Client: The target is a histidine kinase from Pseudomonadota, possibly a single domain of it: MKPIIPRFLITLISASMFNYAYALEKSTEAEAIALIQKAQEYLKKNGMEKSIQEFNRLDSPFNSLSEMNKKGDLYLFSVDSKGYQAIHGKNPKIPGKVMLDMRDSDGVYIIKDLIKACMESKDGKGWTQYRWPNPVSKEVEVKRGYIEKVAGVDMCLGTGIYK

The starting minibinder is: MKKEKKLEMAAEAKELLREVIKYPDRENLGFIEFLLFALSESGDLDHDDYPFIDPDSTKEEYKEFLEVIEKYEKKLKKQ

Backbone model:
């Protein structure tokens, strides 16, 4: 009696390995900027309350593998002028916290630098660099955070890429 | 995160917490916060037990953080 491997099983294995390889690649600066542009568009269309709910969902297309997050390593976060975080796409314990004094192993004040890049920049946009857990590798890596001011409110919306 | 790195970060956080209990230091608090947060995000520290260091935490709360880290270390050593 011949062992039979159904074609749908072979296809599933191949698709799984292909998606796994995609998830190991790291997002680019252009992809981070594009994600934030899409998040700002969503916010303009849907309003703050609905957007905060969506941006905090772990399985949101903004925070997981999707057409706008093709490598799966992007997620949204926010910070206001006082270090309050309303949004974090990977850790549901962060929304509602102020983490202003957090300092990485290189002595970088992560949250203060994000606020400066957003609110003290000429065009309300900027990049920072700090150490942070990578949600894909589960390692502490060098991260570049891209952050933009949200028009008309005390909020900066950001994402990050890993080097 | 490898087990050795988790234990290294946990030991460093404990050492710094003991110093903060004696002599409060905002720079050390900020770095302890990073270490515990990184362990929570990537190191399997159960943040539901005692999720965050608050700048306004009492010495009693810092001692509770030490107990959380010790519990986490024991769990790692059993693996």
């Amino acid at each position: 009696m011949k062992p039979i491997i159904p074609r749908f099983l072979i296809t599933l294995i191949s698709a799984s390995m292909f998606n796994y390889a995609y998830a190991l690649e790291k997002s680019t600066e252009a992809e981070a900027i594009a994600l934030i542009q899409k998040a700002q568009e969503y916010l303009k269309k849907n309003g703050m309350e609905k957007s905060i709910q969506e941006f905090n969902r772990l399985d949101s297309p903004f925070n997981s593998l999707s057409e706008m997050n093709k490598k799966g390593d992007l997620y949204l976060f926010s910070v206001d002028s006082k270090g309050y975080q309303a949004i974090h796409g990977k850790n549901p314990k962060i929304p509602g916290k102020v983490m202003l004094d957090m300092r990485d192993s290189d002595g970088v004040y992560i949250i203060k630098d994000l606020i400066k890049a957003c609110m003290e920049s000429k065009d309300g946009k900027g990049w920072t660099q700090y150490r942070w857990p990578n949600p894909v590798s589960k390692e502490v890596e060098v991260k570049r955070g891209y952050i933009e001011k949200v028009a008309g409110v005390d909020m900066c919306l950001g994402t990050g890429i890993y080097k | 995160m490898k087990k050795e790195k988790k234990l290294e970060m946990a030991a460093e956080a404990k050492e710094l917490l003991r110093e903060v209990i004696k002599y409060p230091d905002r720079e050390n608090l900020g770095f302890i916060e990073f270490l515990l947060f990184a362990l929570s995000e990537s190191g399997d520290l159960d943040h539901d037990d005692y999720p965050f260091i608050d700048p306004d935490s009492t010495k009693e709360e810092y001692k509770e953080f030490l107990e959380v880290i010790e519990k986490y270390e024991k769990k790692l050593k059993k693996q």

Consultant: Every structure and every effect on binding discussed here comes from computation rather than measurement.

Client: Round 1 applies p.Glu27Trp + p.Gly30Lys + p.Phe31Glu + p.Phe34Tyr to the binder. What happens?

Consultant: It is predicted to impair binding severely, and no reliable complex emerges. In the starting design, our template, Gly30 of helix 2 forms a backbone hydrogen bond with the target's Arg103. Binder Phe31 and Phe34 lie against the target's loop there, with Phe34 also reaching its Ile110 and Arg131. Disturbing this cluster probably costs an anchor, though no single edit can be blamed.

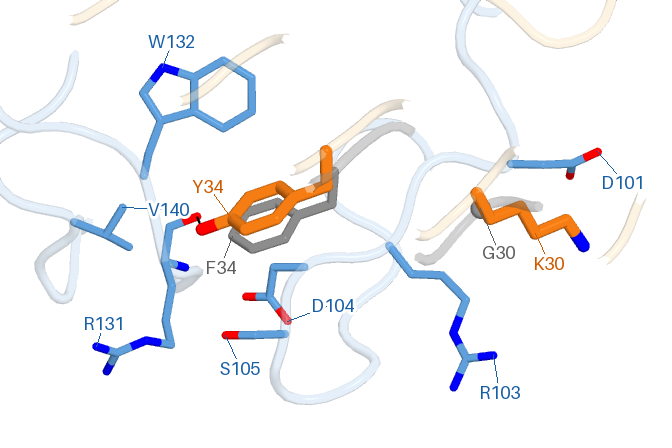
Binder edits p.Phe34Tyr and p.Gly30Lys near target Arg103, Asp104 and Arg131, with old side chains gray, new ones orange and target residues blue. These views use one predicted model apiece and draw its polar contacts as dashes; some don't hold up in repeat predictions, and the text doesn't count them.

Client: What about p.Glu27Asp + p.Ser40Arg + p.Glu41Leu + p.Phe52Tyr in round 2?

Consultant: This is expected to be a weaker binder than the template. Asp27 and Tyr52 gain hydrogen bonds to the target, while Arg40 only grazes it. Leu41 still touches the target's Pro133 but cannot replace the glutamate's hydrogen bond to target Asn91, and binder Ser42 leaves target Lys138. Those losses may outweigh the gains.

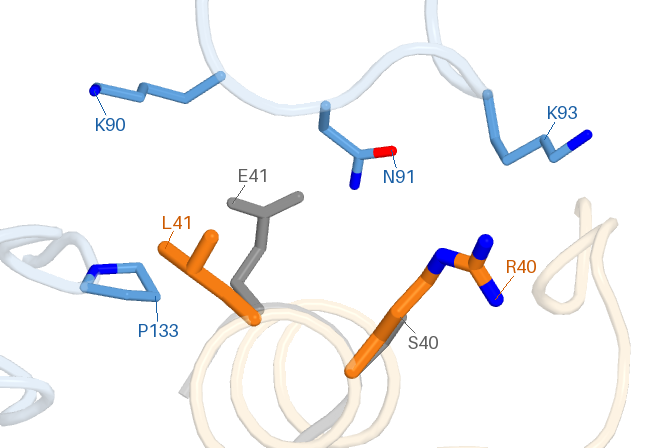
Edits p.Glu41Leu and p.Ser40Arg beside target Asn91, Lys93 and Pro133.

Client: How does round 3 fare, with p.Phe34Met + p.Glu41Met?

Consultant: The pair is expected to reduce affinity sharply. Met34 trades the ring's contacts along the target's Met102 to Asp104 for its Trp132 and Pro133, and Met41 lacks the bond to its Asn91. The binder shifts, losing Gly30's backbone bond and Arg26's salt bridge to target Asp101. Flexible methionines may locate the helix poorly.

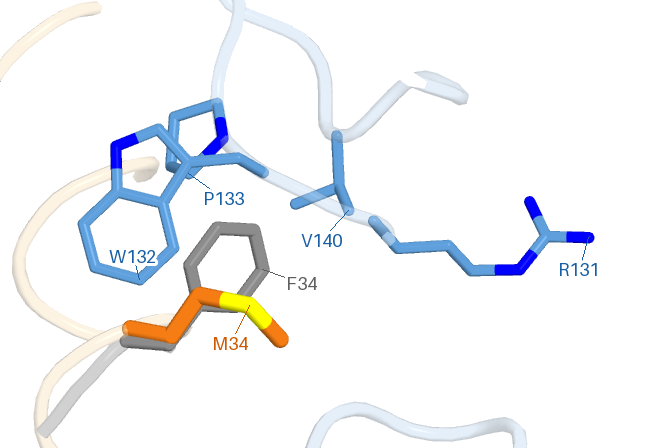
Edit p.Phe34Met near target Arg131, Trp132 and Pro133, with the old binder laid onto the new pose.

Client: And p.Arg26Glu + p.Gly30Lys + p.Phe31Lys + p.Phe37Tyr in round 4?

Consultant: The set is computed to be highly unfavorable, with no dependable placement of the binder. Glu26 puts an acid where arginine paired with the target's Asp101, and Tyr37 brings a hydroxyl to a ring that lay against its Ile94, Met99, Met102 and Trp132. Either could hurt, as could changing binder Gly30 and Phe31, which round 1 also replaces.

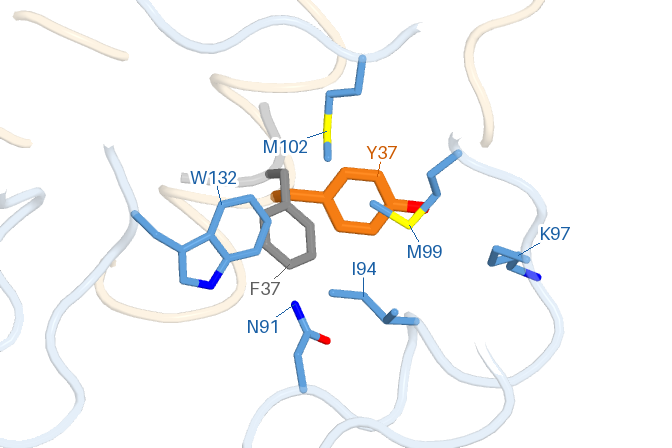
Edit p.Phe37Tyr among target Ile94, Met99, Met102 and Trp132.

Client: Round 5 is p.Phe37Leu. What is the prediction?

Consultant: It is expected to enhance affinity, and becomes the template. Leucine keeps the target's Met102 and Trp132, gives up its Ile94 and Met99, and picks up its Pro133. A smaller aliphatic side chain may settle more comfortably into this hydrophobic patch than a rigid ring.

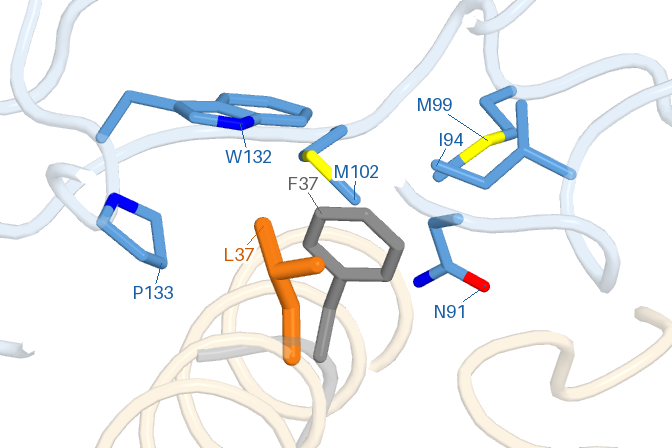
Edit p.Phe37Leu with target Met102, Trp132 and Pro133.

Client: What does p.Phe34Trp do in round 6?

Consultant: It is predicted to impair binding. Tryptophan spreads onto the target's Trp132 and Val140 and hydrogen-bonds to the backbone of its Arg131. However, it loses target Ile110, and binder Leu37 comes off target Met102. The larger ring perhaps fits less well despite touching more.

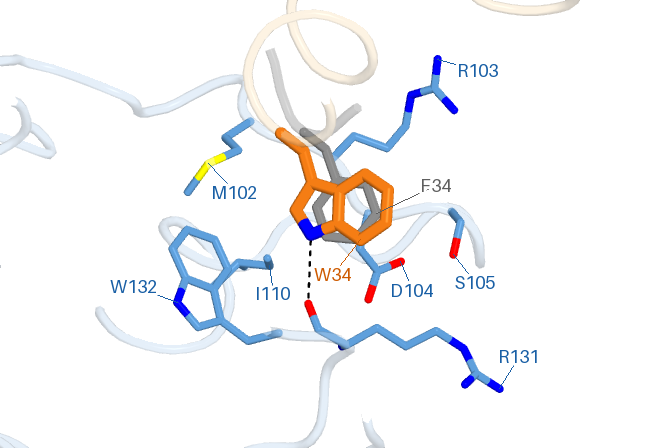
Edit p.Phe34Trp near target Met102, Ile110, Arg131 and Trp132.

Client: And round 7, p.Glu41Lys?

Consultant: A much weaker binder is expected. Lysine stays against the target's Pro133 but exchanges the hydrogen bond to its Asn91 for one to the backbone of its Lys90. This lone edit suggests that the Asn91 bond matters, or that positive charge is unwelcome beside this lysine-rich target loop.

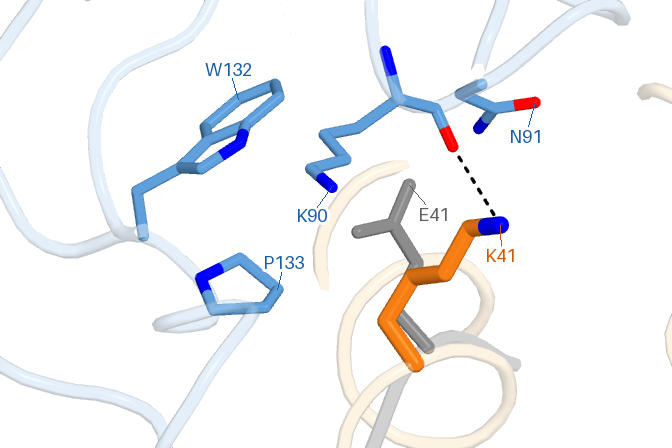
Edit p.Glu41Lys beside target Lys90, Asn91 and Pro133.

Client: Round 8 combines p.Glu27Lys + p.Leu37Ile + p.Glu41Asp + p.Ser42Thr. How does it compare?

Consultant: The combination is computed to be favorable, and all four edits enter the template. Asp41 preserves the charge and the bond to target Asn91, while Ile37 stays on target Met102 and Trp132. Thr42 swaps serine's backbone bond to target Lys138 for packing against that residue and the target's Pro133 and Glu139, plausibly helped by its extra methyl. Lys27 loses a hydrogen bond to target Tyr109, but binder Asn28 gains one to target Arg103. The credit cannot be divided.

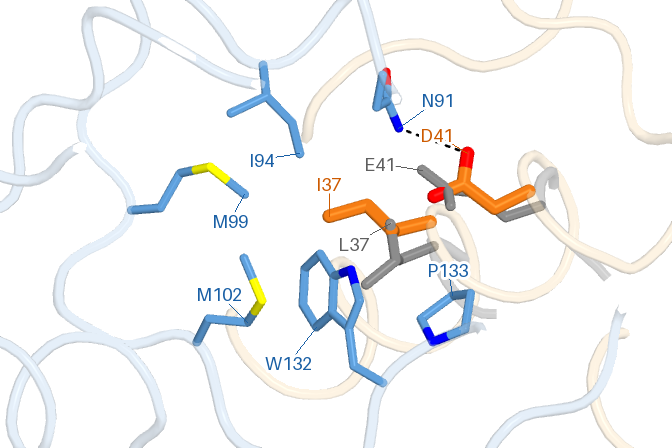
Edits p.Leu37Ile and p.Glu41Asp with target Asn91, Met102, Trp132 and Pro133.

Client: What comes of p.Thr42Asn + p.Phe52Asp in round 9?

Consultant: Together they are expected to reduce affinity. Of threonine's target partners, Asn42 keeps only Lys138. Asp52, in a binder loop, forms salt bridges with the target's Lys93 and Lys97 but abandons its Ile94 and Met99. Exposed charge pairs may not repay the lost packing.

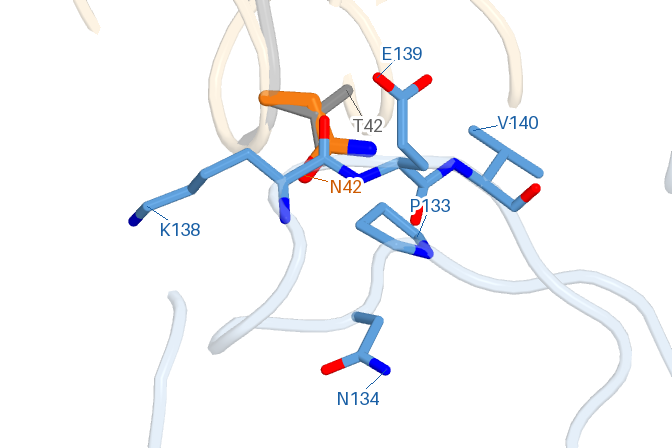
Edit p.Thr42Asn near target Pro133, Lys138 and Glu139.

Client: And p.Glu33Gln + p.Phe52Leu in round 10?

Consultant: Predicted binding is essentially unchanged, so the template stays. Gln33 touches the target's Met102 instead of its Met99. Leu52 retains the ring's contacts with target Ile94, Lys97 and Met99, suggesting that another hydrophobic side chain can serve there.

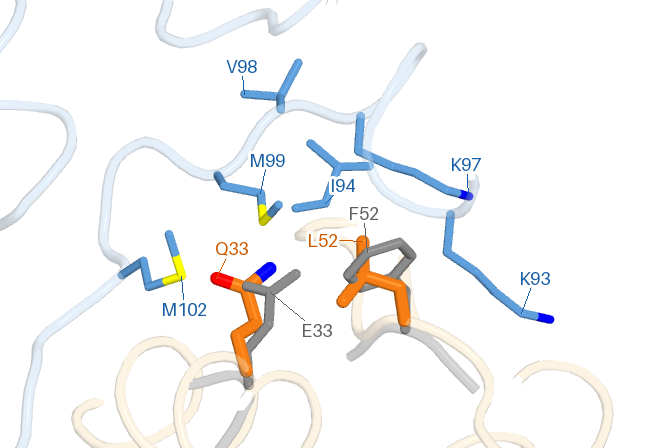
Edits p.Phe52Leu and p.Glu33Gln with target Ile94, Lys97, Met99 and Met102.

Client: Round 11 brings p.Phe34Val + p.Asp48Asn. What then?

Consultant: They are predicted to impair binding greatly. Valine no longer reaches the target's Asp104, Ile110 or Arg131, probably because it is too short. Neutral Asn48 gives up aspartate's salt bridge to target Lys93. Either loss could contribute.

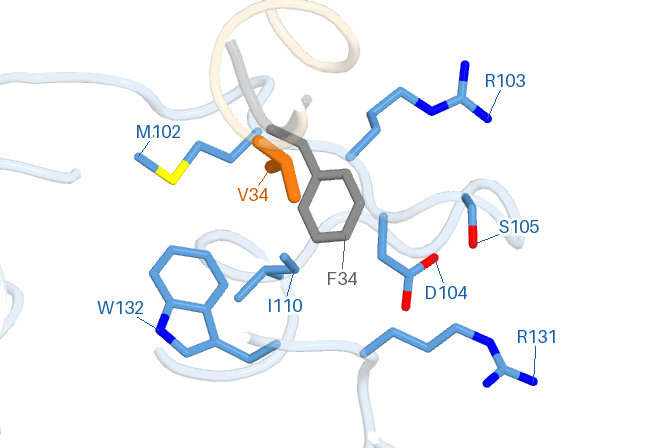
Edit p.Phe34Val near target Arg103, Asp104, Ile110 and Arg131.

Client: What about p.Ala38Ser in round 12?

Consultant: It is computed to be about neutral and is not kept. Both alanine and serine merely brush the target's Pro133 and Val140, so the added hydroxyl seems to offer little.

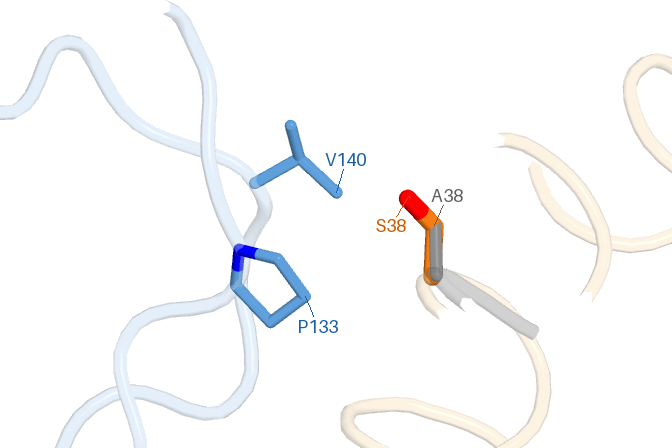
Edit p.Ala38Ser beside target Pro133 and Val140.

Client: How does round 13 go, with p.Met1Phe + p.Lys27Leu?

Consultant: Affinity is expected to be greatly reduced. At the binder's N-terminus, Phe1 meets the target's Val140, and the backbone hydrogen bond moves from target Lys138 to Glu139. Leu27 has no lasting target contact, and binder Asn28 loses its bond to target Arg103. These changes do not readily explain so large an effect.

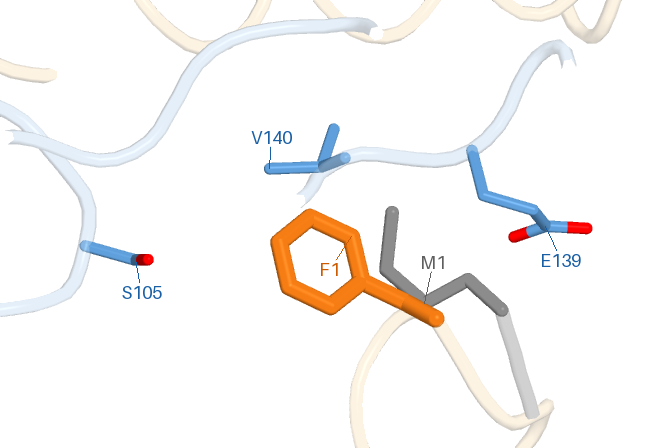
Edit p.Met1Phe near target Glu139 and Val140, with the old binder laid onto the new pose.

Client: And round 14, p.Gly30Tyr + p.Phe52Leu?

Consultant: This variant is expected to be a weaker binder. Tyr30 rests on the target's Asp101 but loses glycine's backbone bond to its Arg103, and Leu52 now only skims its Lys93 and Lys97. Since Leu52 is tolerated in round 10, the likelier cause is bulk at binder position 30, which could prevent the backbones from meeting.

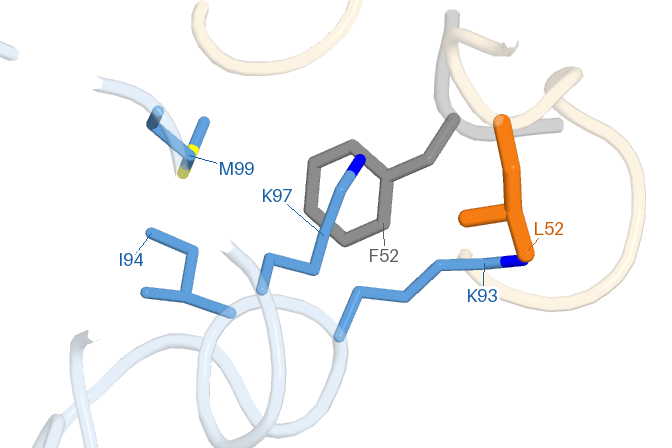
Edit p.Phe52Leu with target Lys93, Ile94, Lys97 and Met99.

Client: Round 15 is p.Glu33Gln + p.Tyr50Thr. What is the outcome?

Consultant: The pair is predicted to improve binding, and both edits are carried forward. The contacts do not show why. Gln33 leaves the target's Met99 and only grazes its Met102, while Thr50, in a binder loop, loses tyrosine's hydrogen bond to target Asn91 and most of its contact with target Lys93. Gln33 also appears in neutral round 10, which hints at Thr50 without isolating it.

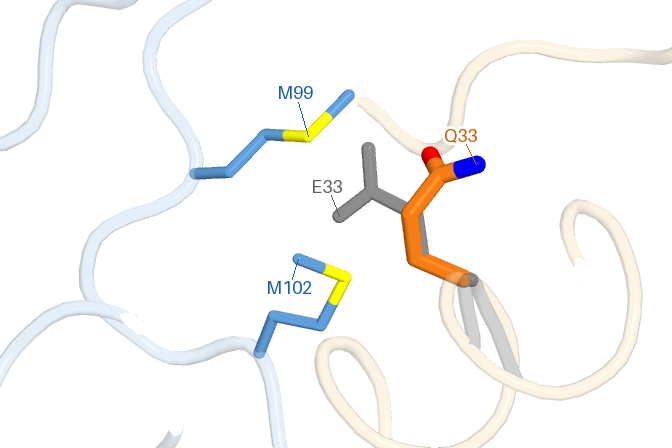
Edit p.Glu33Gln beside target Met99 and Met102.

Client: Which design is best overall?

Consultant: The round 15 design, which is expected to be a far stronger binder than the start and has a confidently modelled interface. It carries p.Glu27Lys + p.Glu33Gln + p.Phe37Ile + p.Glu41Asp + p.Ser42Thr + p.Tyr50Thr, giving: MKKEKKLEMAAEAKELLREVIKYPDRKNLGFIQFLLIALSDTGDLDHDDTPFIDPDSTKEEYKEFLEVIEKYEKKLKKQ

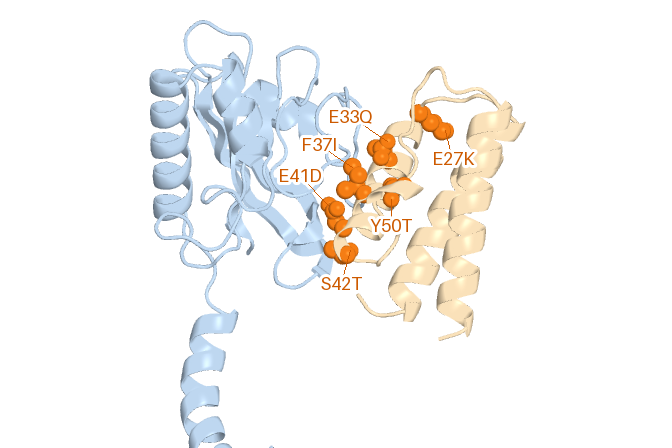
The whole final complex, with the target pale blue, the binder pale orange and side chains that differ from the start as orange spheres.

Client: So what does this target want from a binder?

Consultant: The predictions favor an interface carried by the binder's helix 2. Keep Gly30 for its backbone bond to target Arg103, Phe31 against that same loop, and Phe34 reaching target Ile110 and Arg131, although only position 34 is tested alone. Position 37 suits leucine or isoleucine against target Met102 and Trp132. Position 41 favors an acid that hydrogen-bonds to target Asn91, and threonine at 42 fits beside target Pro133 and Lys138. Outside the helix, position 52 appears to prefer a hydrophobic side chain near target Lys97 and Met99.

The predictions argue against bulk at binder position 30, a larger or smaller residue at 34, and lysine at 41. They also caution against trading packing for extra hydrogen bonds or salt bridges, since several designs that gain these are expected to bind more weakly.